# Fitting an antibody to a Pedobacter glyoxalase-domain protein

How can an antibody cover exposed aromatic rings while also satisfying the charged and polar groups around them? That is the problem at this site on a glyoxalase/fosfomycin resistance/dioxygenase domain-containing protein from Pedobacter, where helices, strands and loops place phenylalanines among glutamates, glutamines and an arginine. Every structure and binding effect described here is predicted by computation, not measured.

Target sequence: MNNYKDQHTTLPYLMLENAIEFIEFAKIVFNAETKSLNIASDNRTVLSAEIKVGHSMLLLSEAADKYGKAVGNFFIYVGDADETFQRAIFHGSFVVTEVADMDYGRCGGIQDPFGNTWWLTSTT

Starting antibody Fv: VH: QVQLVQSGAEVKKPGASVKVSCKASGYTFTRYSMHWVRQAPGQGLEWMGYIVLINGRAKYNEKFKGKATMTSDTSASTAYMELSSLRSDDTAVYYCARHDLFSEPQEDYWGQGTTVTVSS VL: DIVMTQSPSTLSASVGDRVTITCKASQSISSMLAWYQQKPGKAPKLLISDATSLQSGVPSRFSGSGSGTEFTLTISSLQPDDFATYFCQQSYSQTYTFGQGTKLEIK

Computed backbone of the complex, before any changes:
Amino acid sequence: MNNYKDQHTTLPYLMLENAIEFIEFAKIVFNAETKSLNIASDNRTVLSAEIKVGHSMLLLSEAADKYGKAVGNFFIYVGDADETFQRAIFHGSFVVTEVADMDYGRCGGIQDPFGNTWWLTSTT
Amino acid sequence: QVQLVQSGAEVKKPGASVKVSCKASGYTFTRYSMHWVRQAPGQGLEWMGYIVLINGRAKYNEKFKGKATMTSDTSASTAYMELSSLRSDDTAVYYCARHDLFSEPQEDYWGQGTTVTVSS
Amino acid sequence: DIVMTQSPSTLSASVGDRVTITCKASQSISSMLAWYQQKPGKAPKLLISDATSLQSGVPSRFSGSGSGTEFTLTISSLQPDDFATYFCQQSYSQTYTFGQGTKLEIK
Repeated sequence: MNNYKDQHTTLPYLMLENAIEFIEFAKIVFNAETKSLNIASDNRTVLSAEIKVGHSMLLLSEAADKYGKAVGNFFIYVGDADETFQRAIFHGSFVVTEVADMDYGRCGGIQDPFGNTWWLTSTT
Repeated sequence: QVQLVQSGAEVKKPGASVKVSCKASGYTFTRYSMHWVRQAPGQGLEWMGYIVLINGRAKYNEKFKGKATMTSDTSASTAYMELSSLRSDDTAVYYCARHDLFSEPQEDYWGQGTTVTVSS
Repeated sequence: DIVMTQSPSTLSASVGDRVTITCKASQSISSMLAWYQQKPGKAPKLLISDATSLQSGVPSRFSGSGSGTEFTLTISSLQPDDFATYFCQQSYSQTYTFGQGTKLEIK
């Protein structure tokens, strides 16, 4: 089924407070798929996770005092920037930039509840 | 089992301030946003804004910017709303209501309301 | 802001009647509409979310329909417990708004 040699060489790696909730957010807003999930015995602390967003993979873990918090600033292509923007806001995100027409498509920016910034773009 | 218990009724003079609390129990506090809604006597419902409890960031209805301040204490599972520079037309019942961040969200549980009366 | 207009403002009806309350949005809100019931001195109670989804514990005589700009709450056979004020609310925009309310009174 899978050839891991065809996977990306460099992957974004997020260290987030409340990482388990981030995975739920990404599923609802971006239709993300969980590819692997390793949770501690407390059923809450994400030791490691891999999620697929569109054709890309993200790695993440719960932020710890030793490593600190590491958030992302992402440019993402979505099917409908207006729809994704509204879903993101509805699910607790804040506006960075309202959706508007640009030369390269409809674009807007949101900051999610976990501190990541997402620059949404749709071309159709 | 889910409960939102608000602080008791307040009677204030114009120019004072008031801080309403909303203590949550029976669920994971940070999974939700907390909305504040007011209802003046004999009138409808008016959305004031919400606070995202995972990070403490608030979104205000423009009408209430400068009037209302929403905060939270995650360790106490309590949301707060402070009203400043009170006027007689701030007399209303103030409700807190939770909103699930990770499902199709609506204000599915409401506090009992806190009556704030402003009179000279 | 998206203006939500309810009709009628007041409705008189008898037990057993079928009643319909309408909510109109000033622009499309997709299906992002909720219906609330409020009895005097009490907090609002969520009846219906996402235009049509009945909340757990709400009697099946309540139903919601509509999308876009026009939405309807229907009570198929009015019961004594249903006399209250009903509000719609949109959650499509960044500033949520309620309708002005419909008071359902016993005839």

Numbering runs sequentially along each chain. Antibody residues are marked heavy or light, and unmarked residues belong to the target. Each candidate is made from, and compared with, the working design, the best so far.

## Light S93N

What happens when asparagine replaces serine in CDR-L3?

Predicted affinity probably falls, so the edit is set aside. Light Ser93 has no stable contact with the target, while light Asn93 hydrogen-bonds to Gln86 through both backbone and side chain. These added bonds do not explain the result.

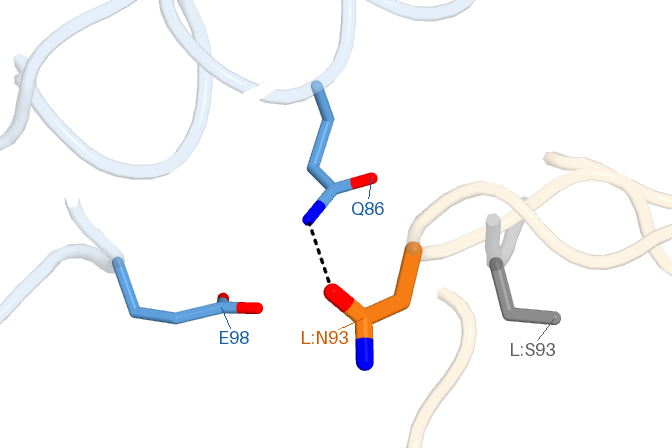
Light S93N beside Gln86 and Glu98, with the old side chain gray, the new one orange and target residues blue. Here and below, any dashes link polar atoms that lie close in one sampled model; only those that persist from model to model count as bonds in the text.

## Light Y96R

How does arginine compare with tyrosine further along CDR-L3?

This candidate is predicted to bind more tightly and becomes the working design. Both side chains only graze Phe90, so the benefit may be indirect. Heavy Lys59 now meets Phe94, and light Gln94 trades its hydrogen bond to Glu98 for packing against Ile89 and Phe94.

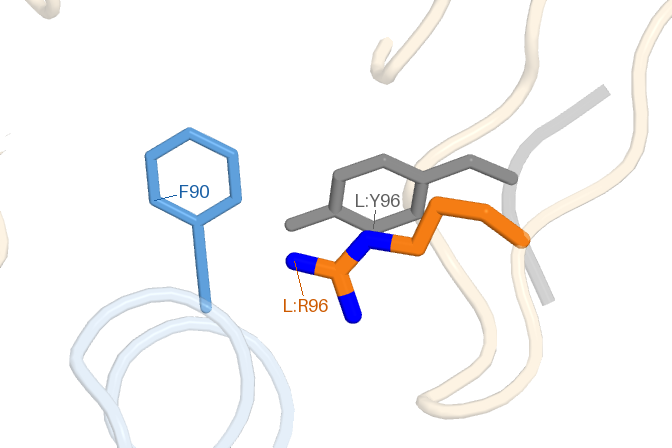
Light Y96R with target Phe90.

## Heavy E104V

Can valine stand in for glutamate in CDR-H3?

Predicted affinity falls sharply, and glutamate stays. Heavy Glu104 forms a salt bridge with Arg87 and a hydrogen bond to His91. Valine can make neither, and its nonpolar contact with Ile28 appears to be poor compensation.

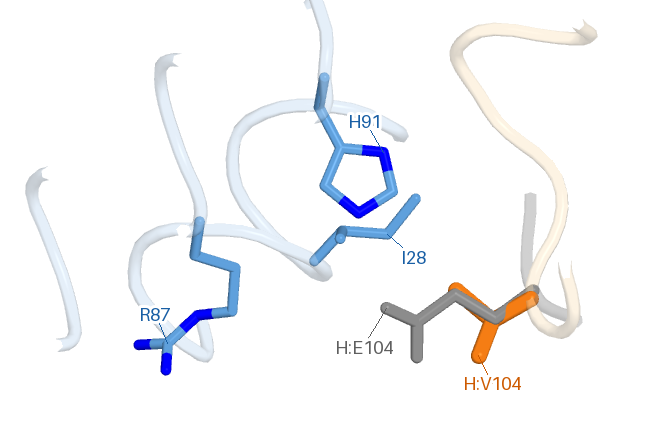
Heavy E104V with target Ile28, Arg87 and His91.

## Light S93G

What if light Ser93 gives up its side chain altogether?

Glycine is expected to enhance affinity and is carried forward. Where serine had no lasting contact, its backbone hydrogen-bonds to Gln86. Neighboring light Gln94 gains packing against Val95 and a bond to that residue's backbone, and heavy Tyr50 reaches Phe94, though light Ser91 leaves Phe90. Glycine's flexibility may let the loop settle closer.

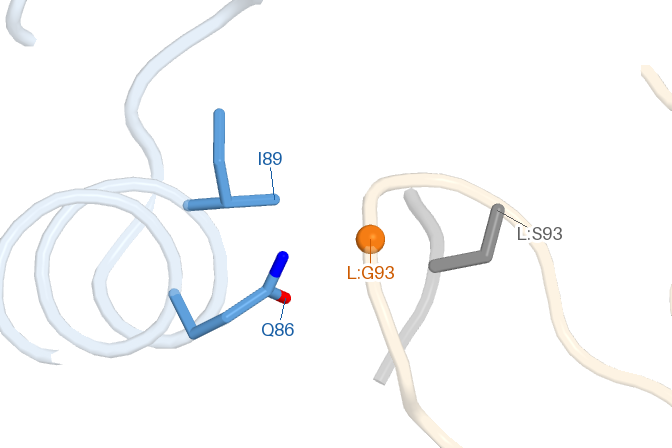
Light S93G with target Gln86 and Ile89.

## Light M32Y

How does tyrosine fare in place of methionine in CDR-L1?

The edit is predicted to boost binding and joins the working design. Light Tyr32 keeps methionine's contacts with Gln86 and Phe90 and adds a hydrogen bond to the backbone of Arg87, while light Ser91 returns to Phe90. A ring tipped with a hydroxyl seems well matched to this partly aromatic, partly polar helix.

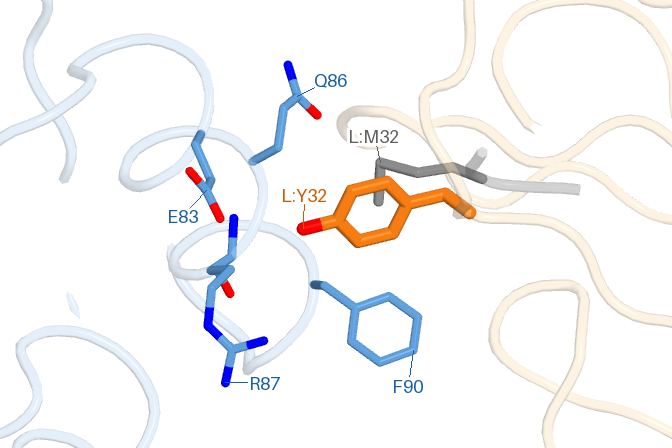
Light M32Y with target Glu83, Gln86, Arg87 and Phe90.

## Light G93N

What does asparagine do at light position 93 when it replaces glycine?

The candidate is predicted to bind far more weakly, so glycine remains. The backbone hydrogen bond to Gln86 disappears, and asparagine merely brushes Gln86 and Ile89. Together with the serine comparison, this suggests that the loop fits best with no side chain here.

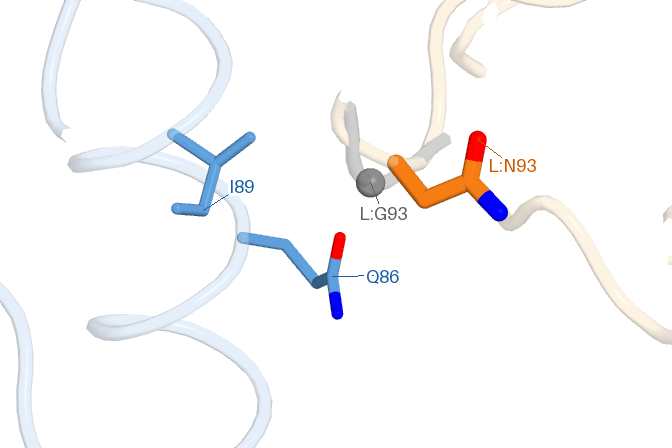
Light G93N with target Gln86 and Ile89.

## Heavy R31D

Does reversing a charge in CDR-H1 matter?

Predicted affinity is essentially unchanged, and arginine is retained. Heavy Arg31 forms salt bridges with Glu21 and Glu24, whereas aspartate puts a negative charge near Glu21. Gains elsewhere may offset that cost: heavy His99 bonds to the backbone of Phe90, and heavy Glu104 rests against His91.

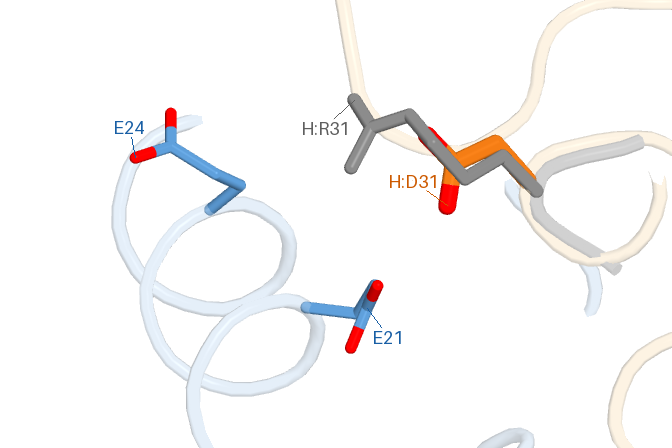
Heavy R31D with target Glu21 and Glu24.

## Heavy L101K

What follows from exchanging leucine for lysine in CDR-H3?

The edit is expected to reduce affinity greatly and is dropped. Heavy Leu101 lies against His91 and Gly92, with its backbone hydrogen-bonded to His91. Lysine loses these contacts and meets Phe90 instead, while heavy Arg31 parts from Glu21 and heavy Ile54 from Phe114. A long, charged side chain in this spot may unsettle the wider interface.

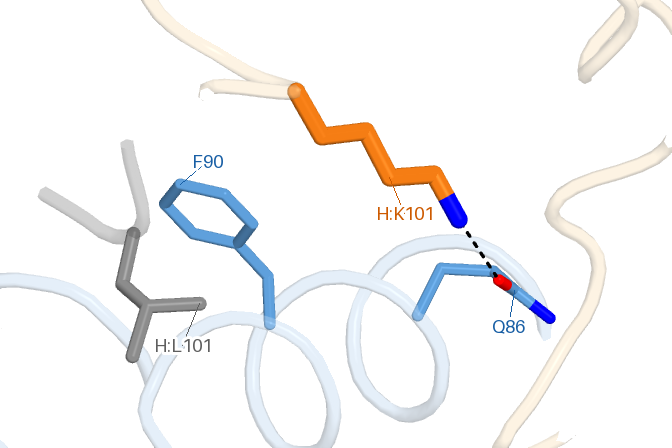
Heavy L101K with target Gln86 and Phe90, the old binder overlaid on the new pose.

## Heavy E104P

How does proline serve in place of heavy Glu104?

It is predicted to diminish binding, so the working design stands. Glutamate's salt bridge with Arg87 is lost, and its packing against Ile28 dwindles to a faint touch. As with valine, the missing negative charge is a likely cause.

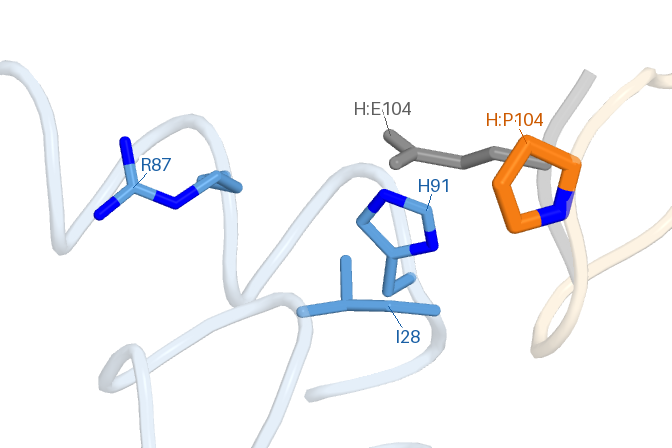
Heavy E104P with target Ile28, Arg87 and His91.

## Light Y32R

What if arginine takes over from light Tyr32?

Predicted affinity falls, and tyrosine is kept. Arginine still lies against Gln86 and Phe90 and even hydrogen-bonds to Gln86. However, it loses the bond to the backbone of Arg87 and brings its positive charge near that residue, which plausibly repels it.

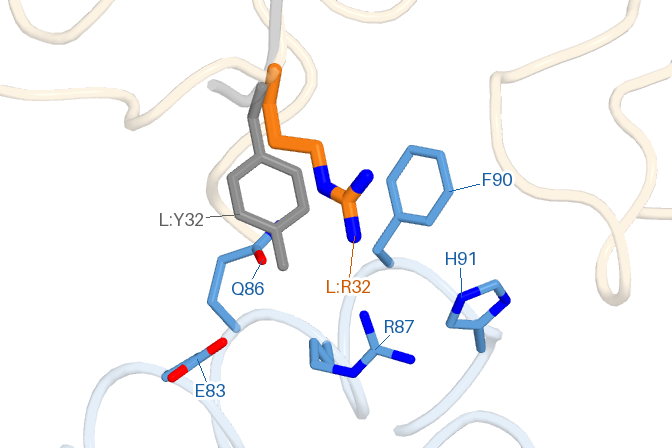
Light Y32R with target Glu83, Gln86, Arg87, Phe90 and His91.

## Heavy I54R

How does the site respond to arginine instead of isoleucine in CDR-H2?

This candidate is predicted to bind much more weakly and is not adopted. Heavy Ile54 nestles among Asn18, Glu21, Pro113 and Phe114. Arginine adds hydrogen bonds to Asn18 and the backbone of Glu17 but no longer contacts Glu21. Heavy Arg31 also loses its salt bridge to Glu21, and light Gln94 its bond to Val95, so the longer side chain may disturb the overall fit.

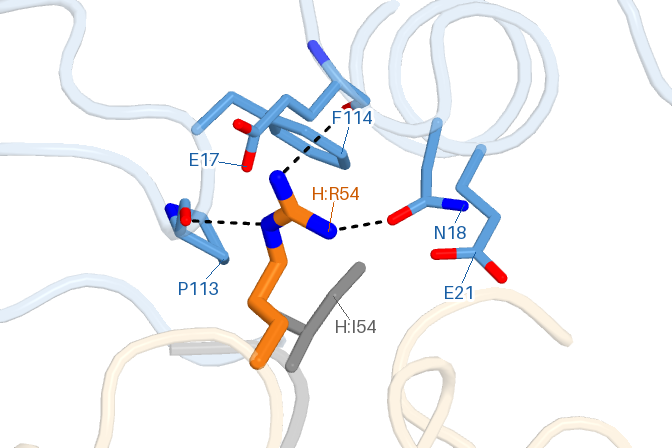
Heavy I54R with target Glu17, Asn18, Glu21, Pro113 and Phe114.

## Heavy Q106M

What does swapping glutamine for methionine do in CDR-H3?

Predicted affinity holds about level, and glutamine stays. Either residue leans on Phe90, suggesting that this contact does not need the amide. A new contact between heavy Phe102 and Glu24 makes no evident difference.

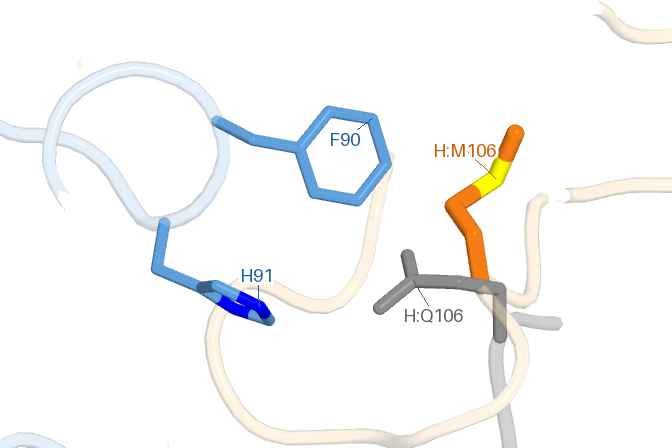
Heavy Q106M with target Phe90 and His91.

## Light R96Y

What happens if light position 96 returns to tyrosine?

The reversal is expected to reduce affinity, so arginine remains. Again, both residues only skim Phe90. With tyrosine, heavy Arg31 loses Glu21 and light Tyr32 loses its bond to Arg87, consistent with this position acting indirectly.

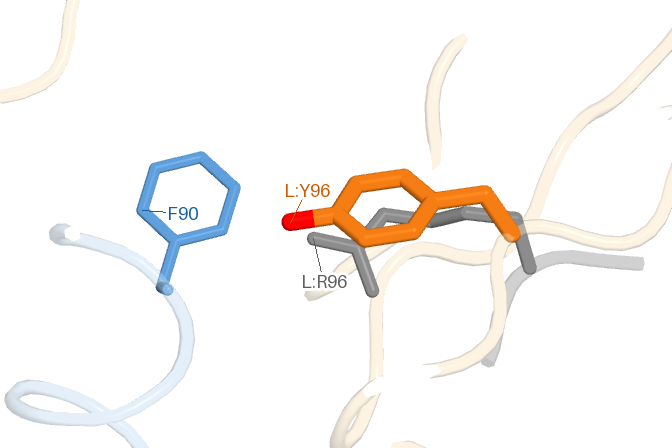
Light R96Y with target Phe90.

## Heavy R57W

How does tryptophan compare with arginine in CDR-H2?

Predicted affinity falls, and the edit is left out. Heavy Arg57 lies against Phe94 and hydrogen-bonds to Gln111. Tryptophan spreads over Phe94, Gln111 and Asp112 but lacks that bond, and heavy Val52 loses contact with Phe94. The broader surface apparently cannot repay those losses.

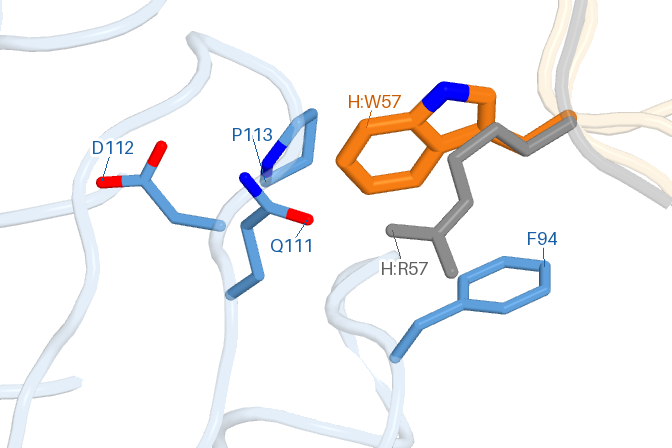
Heavy R57W with target Phe94, Gln111, Asp112 and Pro113.

## Heavy P105I

What comes of replacing proline with isoleucine in CDR-H3?

Predicted affinity rises, making this the working design. Proline has no consistent target contact, and isoleucine only just reaches Phe90. Removing proline's constraint may let the loop adjust: heavy Phe102 leaves Pro113 and gains Glu24 and Ile28, although heavy Arg31 loses Glu21.

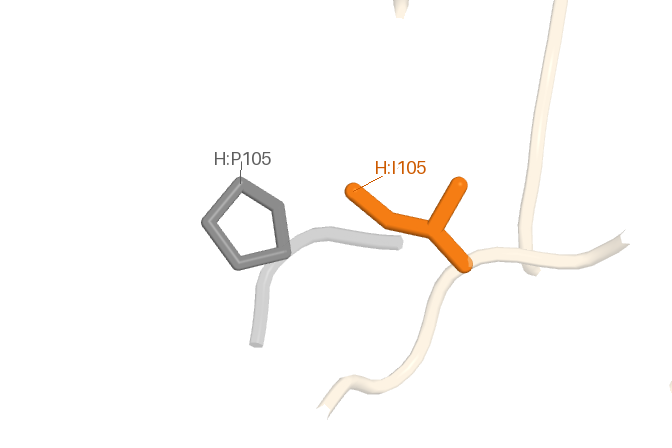
Heavy P105I, the old binder overlaid on the new pose, with no target residue near enough to draw.

## The resulting design

The best design overall combines light Y96R, light S93G, light M32Y and heavy P105I, and is predicted to bind far more tightly than the start. Its interface is modelled with confidence.

Final sequence: VH: QVQLVQSGAEVKKPGASVKVSCKASGYTFTRYSMHWVRQAPGQGLEWMGYIVLINGRAKYNEKFKGKATMTSDTSASTAYMELSSLRSDDTAVYYCARHDLFSEIQEDYWGQGTTVTVSS VL: DIVMTQSPSTLSASVGDRVTITCKASQSISSYLAWYQQKPGKAPKLLISDATSLQSGVPSRFSGSGSGTEFTLTISSLQPDDFATYFCQQSYGQTRTFGQGTKLEIK

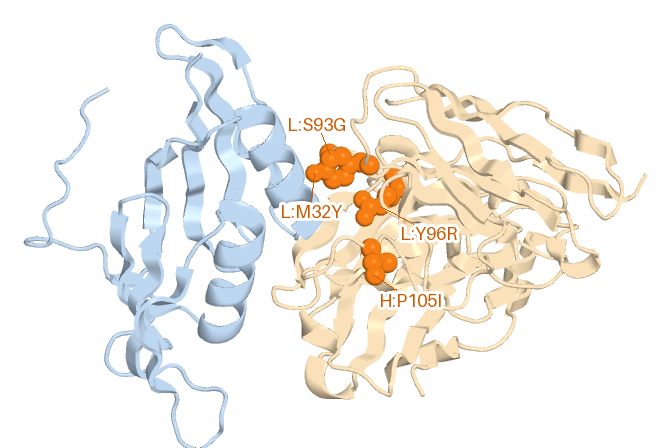
The final complex, with the target pale blue, the binder pale orange and side chains that differ from the start as orange spheres.

## What does this target want from a binder?

The predictions favor covering the target's exposed rings. Phe90 is surrounded by heavy His99, heavy Gln106, light Tyr32 and light Ser91, and Phe94 by CDR-H2 and light Gln94. Heavy Phe102 lies along the helix bearing Phe25. Aliphatic side chains are favored at heavy 54 and 101, where the long, positive replacements tried carry large predicted costs.

Around this packing, the predictions favor specific polar partners: glutamate at heavy 104 for Arg87 and His91, arginine at heavy 57 for Gln111, and uncharged, aromatic tyrosine at light 32. Glycine at light 93, arginine at light 96 and isoleucine at heavy 105 appear to help through loop fit. Heavy 31 tolerates aspartate, and heavy 106 methionine.

They argue against removing the acid that faces Arg87, placing positive charge at light 32, giving light 93 a side chain, or trading the hydrogen bond at heavy 57 for bulk.